Side-chain changes in a minibinder against MbtK

The binder covers a surface made mostly of loops on MbtK, a lysine N-acyltransferase from Actinocatenispora, where prolines and small nonpolar side chains lie among charged groups and exposed backbone. All structures and outcomes here are computed predictions, not measurements.

Target sequence: MSTARHGRALLPGGFSAPTARGVLTLRPVLVDDDLELVHDWLNRPHVARFWQQAWPRDRVRGYLTGLLTDSVSRPMLGLLAGVPVSYWEIYRAIAEPVGAAYPAEPGDLGLHVLIGEPALTGRGLGRTLLGAVRDGLFAADPACTRVVAEPDVRNTASVRAFQRAGFTRRGEIELPDKTAALLVAERAGGPAGTSVPERSATGAPPAGAAGEGSAA

Starting binder, 70 residues: MTKRERRQKVIALVAGTEEHAEFMRQLAELREQLFDADSMSAEEYAETHEKWVALVQELLALRRRYDARL

Backbone model:
Amino acid sequence: MSTARHGRALLPGGFSAPTARGVLTLRPVLVDDDLELVHDWLNRPHVARFWQQAWPRDRVRGYLTGLLTDSVSRPMLGLLAGVPVSYWEIYRAIAEPVGAAYPAEPGDLGLHVLIGEPALTGRGLGRTLLGAVRDGLFAADPACTRVVAEPDVRNTASVRAFQRAGFTRRGEIELPDKTAALLVAERAGGPAGTSVPERSATGAPPAGAAGEGSAA
Amino acid sequence: MTKRERRQKVIALVAGTEEHAEFMRQLAELREQLFDADSMSAEEYAETHEKWVALVQELLALRRRYDARL
């Protein structure tokens, strides 16, 4: 039996939100139902390049099962108009290495995302999904005043997608597995007393979740 | 050797050391404490987070030392 974890449950039911491309649903992974799809996506070249989880099926099963018992991270499936299009990991930033790279607060959430179908990349879908998930996280978790992401600086398509979705690049940070761009989105009009460091304005081109993979 | 291959080699070399194992044990302990961060006072959080930052920086420094050996 696994050691019981403390802390509040992270996004136990997920959420749905309208987008210009249909209703986005972000829900917890159902391992038995979703494993075939997630395993296939993780093994696709455009995903594997930055996610580096092109594993055998049983290892992916163990990984997803482990994340579902974790109180600081949550594997989620993103569906658009009922069709699976993306896989997400939402996590508490303070309990991951990124939380050591900026003045992280207990309510800060981080995210990783992949768009599973190469044909859907490069068409602004990443921008649409990122914006909807950011807003959905703020709505679902009142304690969350910032959403962060940490794509590899070499994943320029992902960095651009975040910037076009309204995340501000706050610099480069060193993490154990990569040099990352620190991307931050603030809740508009957040709780009193919360400050965000200086924001950079950028004119980054339209984001694509191109074949470089959309790992953050 | 590519930068990706070099990074993976460094990670594997570091993972075999006792120093890395001790850093990972301490990080895991702090991570358990941070599960309860919502219930911490501001002072308790600041102290725990400072230790978290220090350990992550020590892990990065360890990996830089092994990278320099390649």
């Amino acid at each position: 039996m696994s050691t019981a974890r403390h802390g509040r449950a992270l996004l136990p039911g997920g959420f749905s939100a309208p987008t210009a491309r249909g209703v986005l649903t972000l829900r917890p992974v159902l391992v038995d139902d979703d494993l075939e799809l997630v395993h296939d996506w993780l093994n696709r070249p455009h995903v594997a390049r930055f996610w580096q989880q092109a594993w055998p099926r049983d290892r992916v099963r163990g990984y997803l099962t482990g994340l579902l018992t974790d109180s600081v991270s949550r594997p989620m499936l993103g569906l658009l108009a009922g069709v699976p299009v993306s896989y997400w990991e939402i996590y508490r930033a303070i309990a991951e290495p990124v939380g050591a790279a900026y003045p992280a607060e207990p309510g800060d959430l981080g995210l990783h995302v992949l768009i599973g179908e190469p044909a859907l990349t490069g068409r602004g879908l990443g921008r649409t999904l990122l914006g909807a998930v950011r807003d959905g996280l703020f709505a679902a978790d009142p304690a969350c005043t910032r959403v962060v992401a940490e794509p590899d600086v070499r994943n320029t398509a992902s960095v651009r997608a975040f910037q076009r979705a309204g995340f501000t690049r706050r610099g480069e940070i060193e993490l154990p597995d990569k040099t990352a761009a620190l991307l931050v989105a603030e809740r508009a009009g957040g709780p009193a007393g919360t400050s965000v460091p200086e924001r950079s304005a950028t004119g980054a081109p339209p984001a694509g979740a191109a074949g470089e993979g959309s790992a953050a | 050797m590519t930068k990706r291959e070099r990074r993976q080699k460094v990670i594997a070399l570091v993972a075999g050391t006792e120093e890395h194992a001790e850093f990972m044990r301490q990080l895991a302990e702090l991570r358990e404490q941070l599960f309860d961060a919502d219930s911490m006072s501001a002072e308790e959080y600041a102290e725990t987070h400072e230790k978290w930052v220090a350990l992550v920086q020590e892990l990065l420094a360890l990996r830089r030392r092994y990278d320099a050996r390649l």

At the start, the binder's first helix lies near target Q52, D177 and K178. Its second helix meets target D70, V72 and the stretch from I94 to E96, and the loop that follows approaches the target's N-terminal segment. The third helix runs from target P106 past A100 to P176. Each round makes one change to the best design so far and is judged against it.

Round 1 changes F to G at position 35, at the end of the second helix, and is a predicted improvement on the starting design. F35 rests against target V72, whereas G35 makes a hydrogen bond from its backbone to target R92. Binder L34 and W52 gain contacts with target A95 and P97, respectively, while binder A37 leaves target P106. Removing the ring may let the neighboring residues settle more closely. G35 is carried forward.

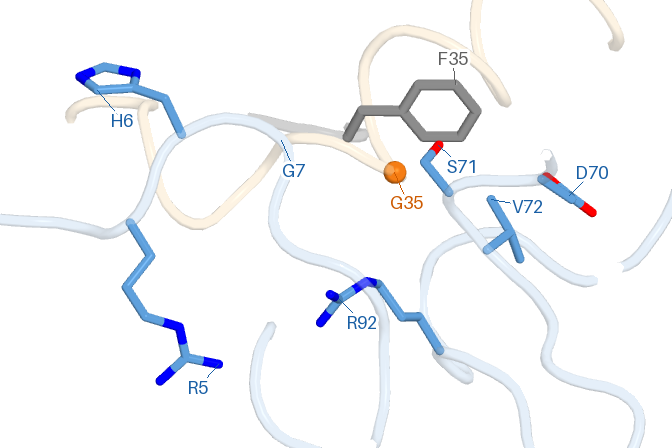
F to G at position 35, with the old side chain in gray, the new residue in orange and target residues, including S71, V72 and R92, in blue. The close-ups each come from a single predicted structure, whose polar contacts are dashed; only those that persist from model to model count as bonds in the text.

With R changed to E at position 31 in the second helix, predicted binding falls sharply in round 2. R31 forms salt bridges with target D70 and E96 and lies against V72 and A95. The variant cannot be placed reliably on the target, but a carboxylate facing two acidic residues would be expected to turn attraction into repulsion. R31 stays.

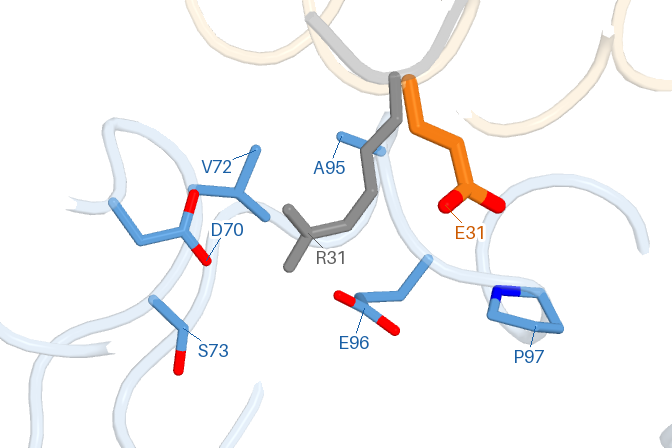
R to E at position 31, with the variant laid onto the earlier pose near target D70, V72 and E96.

In round 3, predicted binding after Y to F at position 45, in the third helix, is on par with that of the best design so far. Both rings sit against target I94 and P106. Losing the hydroxyl removes a hydrogen bond to the backbone of target A104, while binder H49 picks up contact with target I94. The bond seems dispensable here, but with nothing gained, Y45 is kept.

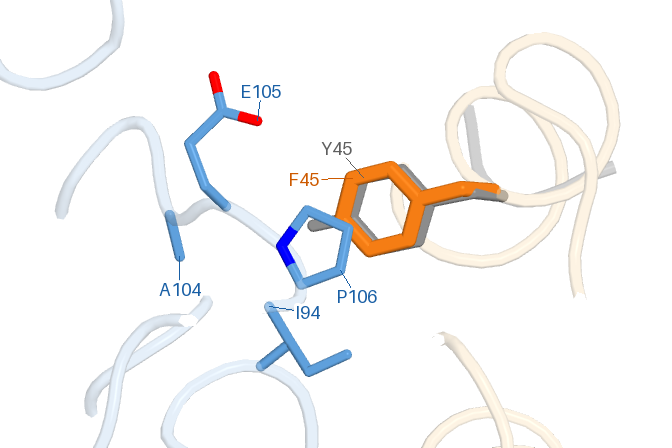
Y to F at position 45, beside target I94, A104 and P106.

Round 4, Q to R at position 57 in the third helix, is predicted to impair binding. Q57 only grazes target A100, and R57 finds no lasting partner on the target. These contacts do not explain the loss. Q57 stays.

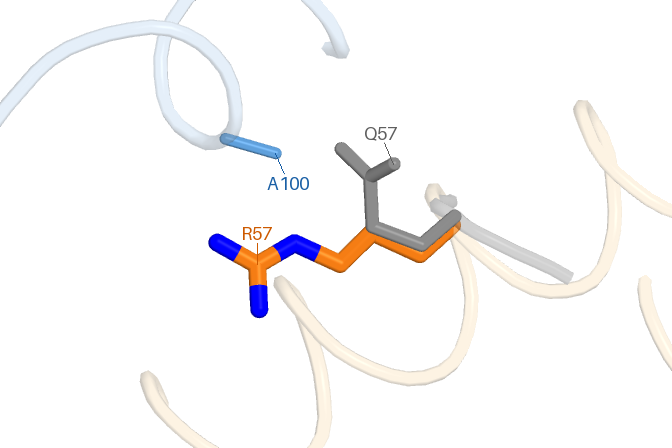
Q to R at position 57, with target A100.

W to L at position 52 in the third helix, the change in round 5, strongly disfavors predicted binding. W52 lies across target A95, E96, P97 and A100 and hydrogen-bonds to the backbone of E96. The leucine variant has no dependable bound arrangement. Leucine is also nonpolar, but it lacks the broad face and NH donor of the indole, and either loss could matter. W52 is retained.

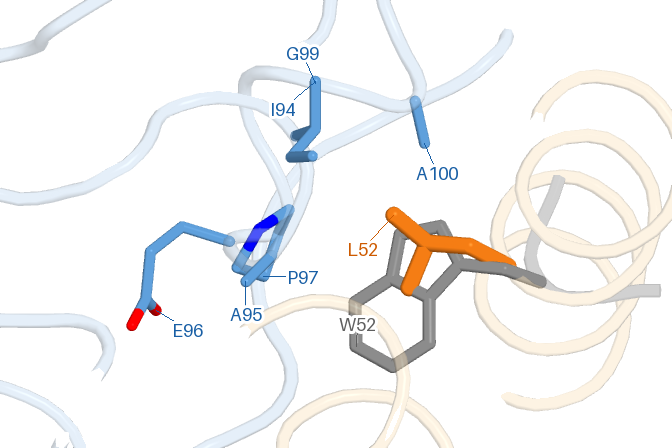
W to L at position 52, among target A95, E96, P97 and A100.

Round 6, L to A at position 34 in the second helix: modelled binding deteriorates greatly versus the best design so far. L34 nestles against target I94 and A95, and the placement of the alanine variant is uncertain. A methyl group is probably too short to cover this nonpolar patch. L34 stays.

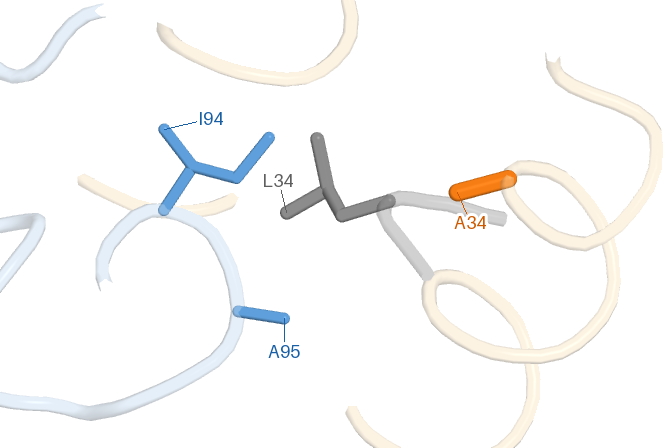
L to A at position 34, with the variant laid onto the earlier pose beside target I94 and A95.

Round 7 changes G to S at position 35 and brings no appreciable difference in predicted binding. The backbone hydrogen bond to target R92 gives way to a hydrogen bond with target S71, and binder A37 again touches target P106. The end of the second helix appears to have room for a small polar side chain, with one bond standing in for another. G35 remains.

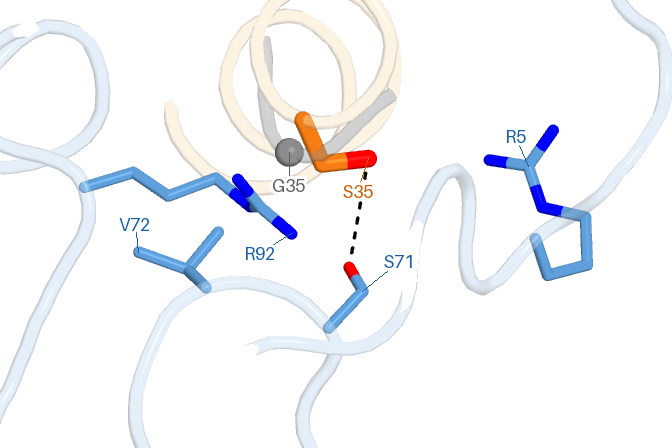
G to S at position 35, near target S71, V72 and R92.

With W changed to V at position 52 in round 8, computed binding drops steeply. Valine merely brushes target I94 and A100, giving up the tryptophan's broad packing and its bond to the E96 backbone. Binder V56 gains contact with target P97, but binder G35 loses its bond to target R92. As with leucine, a smaller aliphatic group seems unable to replace the indole, so W52 stays.

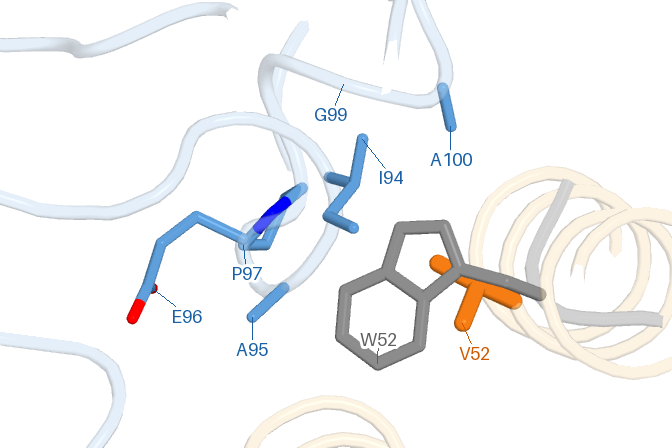
W to V at position 52, with target I94, E96, P97 and A100.

In round 9, predicted binding after R to Q at position 63, late in the third helix, is better than that of the best design so far. Going into this round, R63 forms a salt bridge with target E174 and a hydrogen bond to the L175 backbone. Q63 instead lies against target P176 and bonds to its backbone.

The binder also shifts. Its R7 now bonds to the target L175 backbone, and its H49 both touches target I94 and bonds to that residue's backbone. Binder R31, L34 and Y45 lose their respective contacts with target A95, I94 and A104. The shorter, neutral amide may suit this loop better, although the gain could also come from the new seating. Q63 is carried forward.

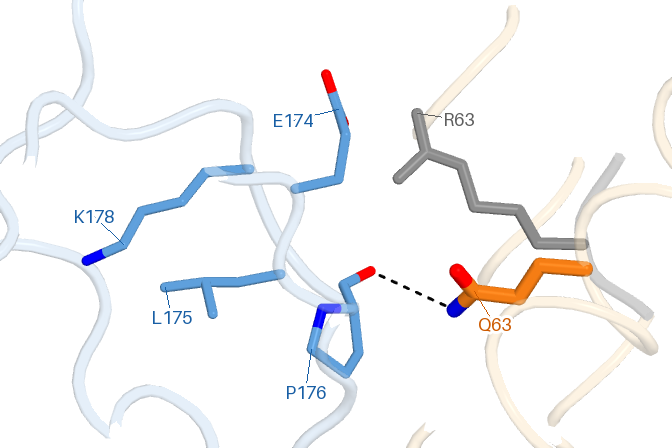
R to Q at position 63, beside target E174, L175 and P176.

Round 10, R to K at position 31, is expected to make little difference to binding. Lysine keeps the salt bridges to target D70 and E96 and the contact with V72, and also reaches A95. As the pose adjusts, binder L34, Y45 and W52 regain contacts with target I94, A104 and A100, respectively, while binder H49 lets go of I94. Positive charge appears to matter more here than arginine's particular shape. R31 is kept.

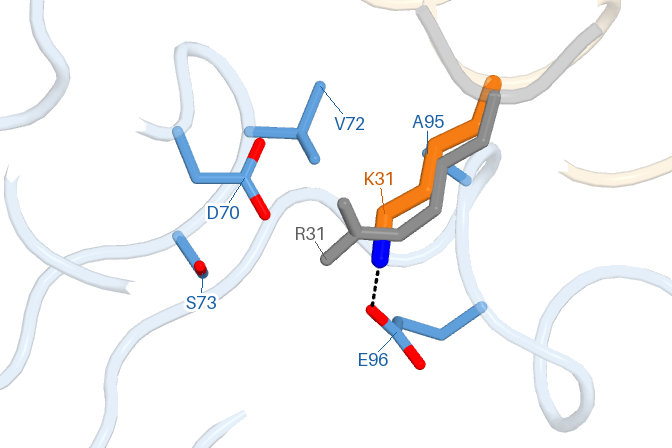
R to K at position 31, with target D70, V72, A95 and E96.

A to R at position 37, in the loop between the second and third helices, weighs heavily against predicted binding in round 11. A37 sits against target G7, and the variant yields no trustworthy pose. A long cationic side chain may be crowded there or repelled by nearby target arginines, though neither explanation can be confirmed. A37 stays.

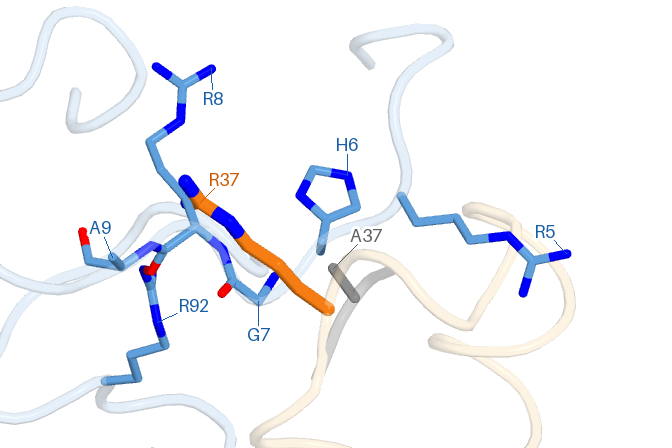
A to R at position 37, with the variant laid onto the earlier pose near target R5, G7, R8 and R92.

Round 12, R to Q at position 31: predicted binding worsens greatly. Glutamine touches target V72 and A95 and hydrogen-bonds to the A95 backbone, but the salt bridges to D70 and E96 are gone. The binder moves, and its R7 loses contact with target K178. A neutral hydrogen bond seems a poor substitute for charge pairing at this acidic spot. R31 is retained.

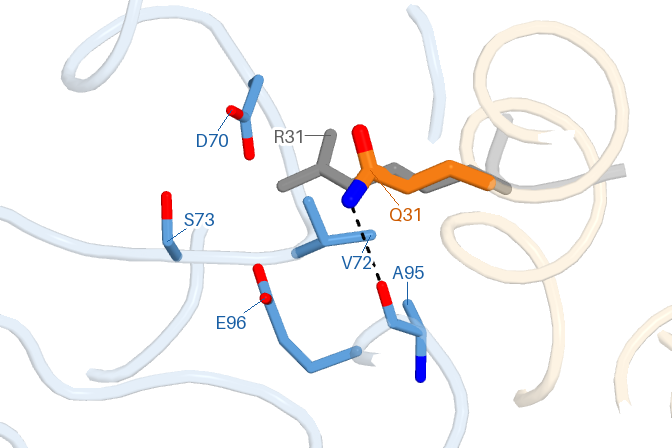
R to Q at position 31, near target D70, V72, A95 and E96.

Round 13 changes R to Q at position 4 in the first helix and gives a predicted improvement on the best design so far. R4 bonds to the backbone of target R49 but also presses against target R154, bringing like charges together. Q4 rests on target V153 and R154. In the shifted pose, binder V56 reaches target P176 and binder R7 leaves target K178. Relief of charge repulsion is a plausible reason for the gain. Q4 is carried forward.

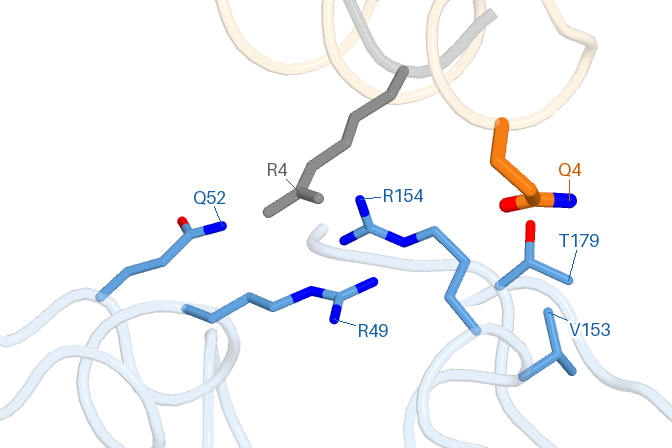
R to Q at position 4, with target R49, V153 and R154.

With R changed to T at position 31 in round 14, modelled binding falls a long way. Threonine holds no consistent contact with the target, so the salt bridges to D70 and E96 disappear. Binder L34 loses target A95, and binder H49 and W52 lose their bonds to the backbone of target G99 and E96. New contacts from binder R7 to target E174 and from binder G35 to target S71 do not compensate. This suggests that a long, positive side chain here also helps seat its neighbors. R31 stays.

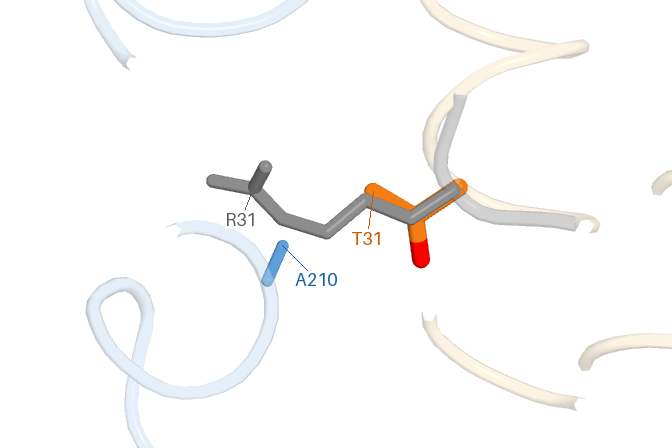
R to T at position 31, with the old binder laid onto the new pose and target A210 drawn.

In round 15, predicted binding after V to M at position 53, in the third helix, is far worse than that of the best design so far. Both side chains touch target A100. Binder L60 loses target E174, while binder L34 gains target I94, and binder D36 and Y45 bond to the backbone of target G7 and A104. The contacts do not account for so large a drop, though the longer, flexible methionine may fit less well. V53 is kept.

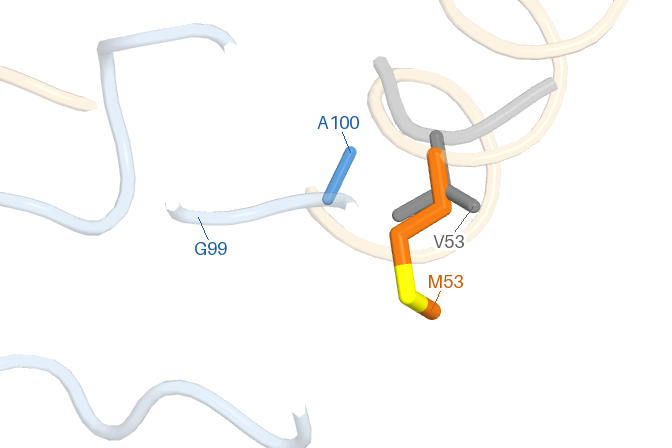
V to M at position 53, beside target G99 and A100.

Round 16, Q to D at position 8 in the first helix, is predicted to leave binding about the same. Q8 lies against target R154 and bonds to the D177 backbone, whereas D8 forms a salt bridge with R154. The new ion pair may simply offset the lost contacts. Q8 remains.

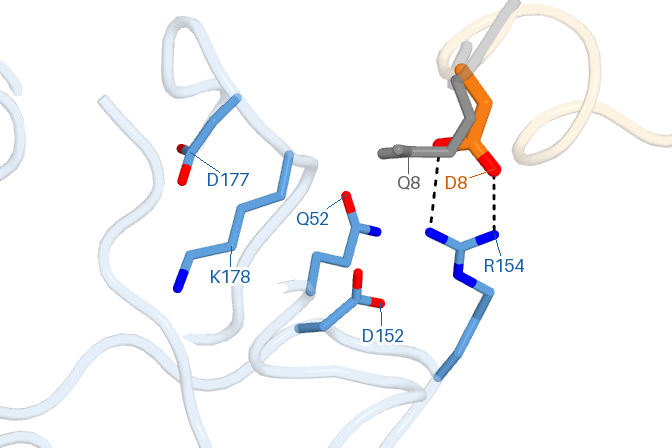
Q to D at position 8, near target D152, R154 and D177.

G to S at position 35, now alongside Q4 and Q63 in round 17, has a neutral influence on predicted binding. In this background G35 only skims target G7, S71 and V72, while serine touches S71 and hydrogen-bonds to it. The binder shifts, so that its Q4 bonds to target R154 and its R7 meets target K178 and bonds to T179. Binder H49 and V56 lose their packing against target I94 and P176. Gains and losses apparently balance, and G35 stays.

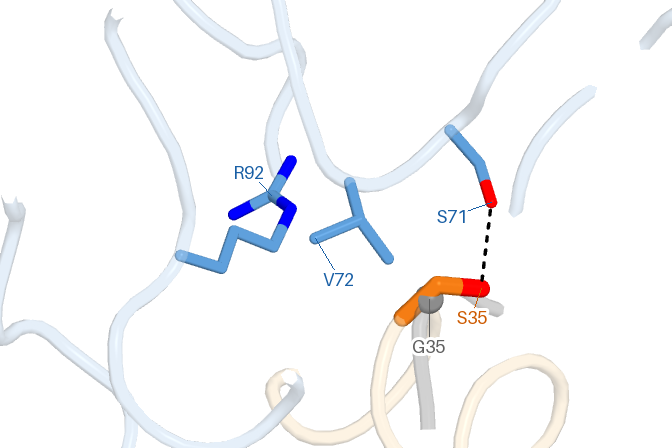
G to S at position 35, with target S71, V72 and R92.

The best design overall is the one from round 13, which combines F to G at position 35, R to Q at position 63 and R to Q at position 4. It is predicted to bind far better than the start, and its interface is modelled with confidence.

Final binder sequence: MTKQERRQKVIALVAGTEEHAEFMRQLAELREQLGDADSMSAEEYAETHEKWVALVQELLALQRRYDARL

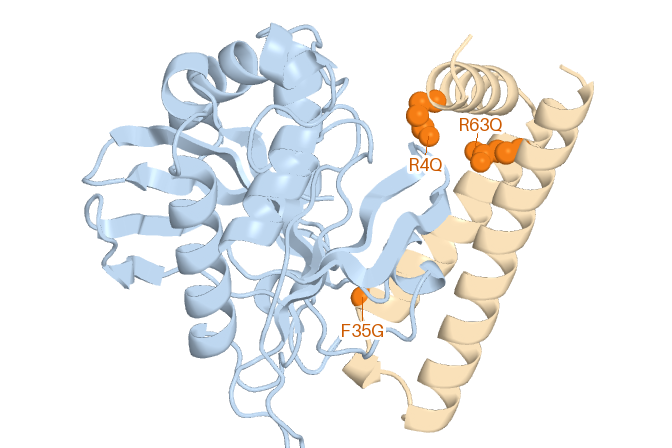
The whole final complex, with the target in pale blue, the binder in pale orange and the side chains that differ from the start as orange spheres.

The predictions favor a binder anchored on target D70 and the stretch from I94 to A100. Binder position 31 needs a long, positive side chain, R or K, to pair with target D70 and E96, and E, Q and T all fare much worse. Position 52 favors tryptophan, which both covers this stretch and bonds to its backbone, over L or V. Position 34 favors leucine over alanine, and position 45 accepts either Y or F against target I94 and P106. Binder I11, V56, L59 and L60 add nonpolar cover around target P176, although no round tests them.

Around that core, the predictions favor modest size and neutral groups in the binder: G or S at position 35, Q at position 4 beside target R154, and Q at position 63 against target P176. Position 8 tolerates either Q or D. They argue against F at position 35, M in place of V at position 53, and arginine at positions 4, 37, 57 and 63. Positive charge is favored where it meets the target's paired D70 and E96, but a salt bridge elsewhere, as at binder positions 8 and 63, does not by itself bring better predicted binding.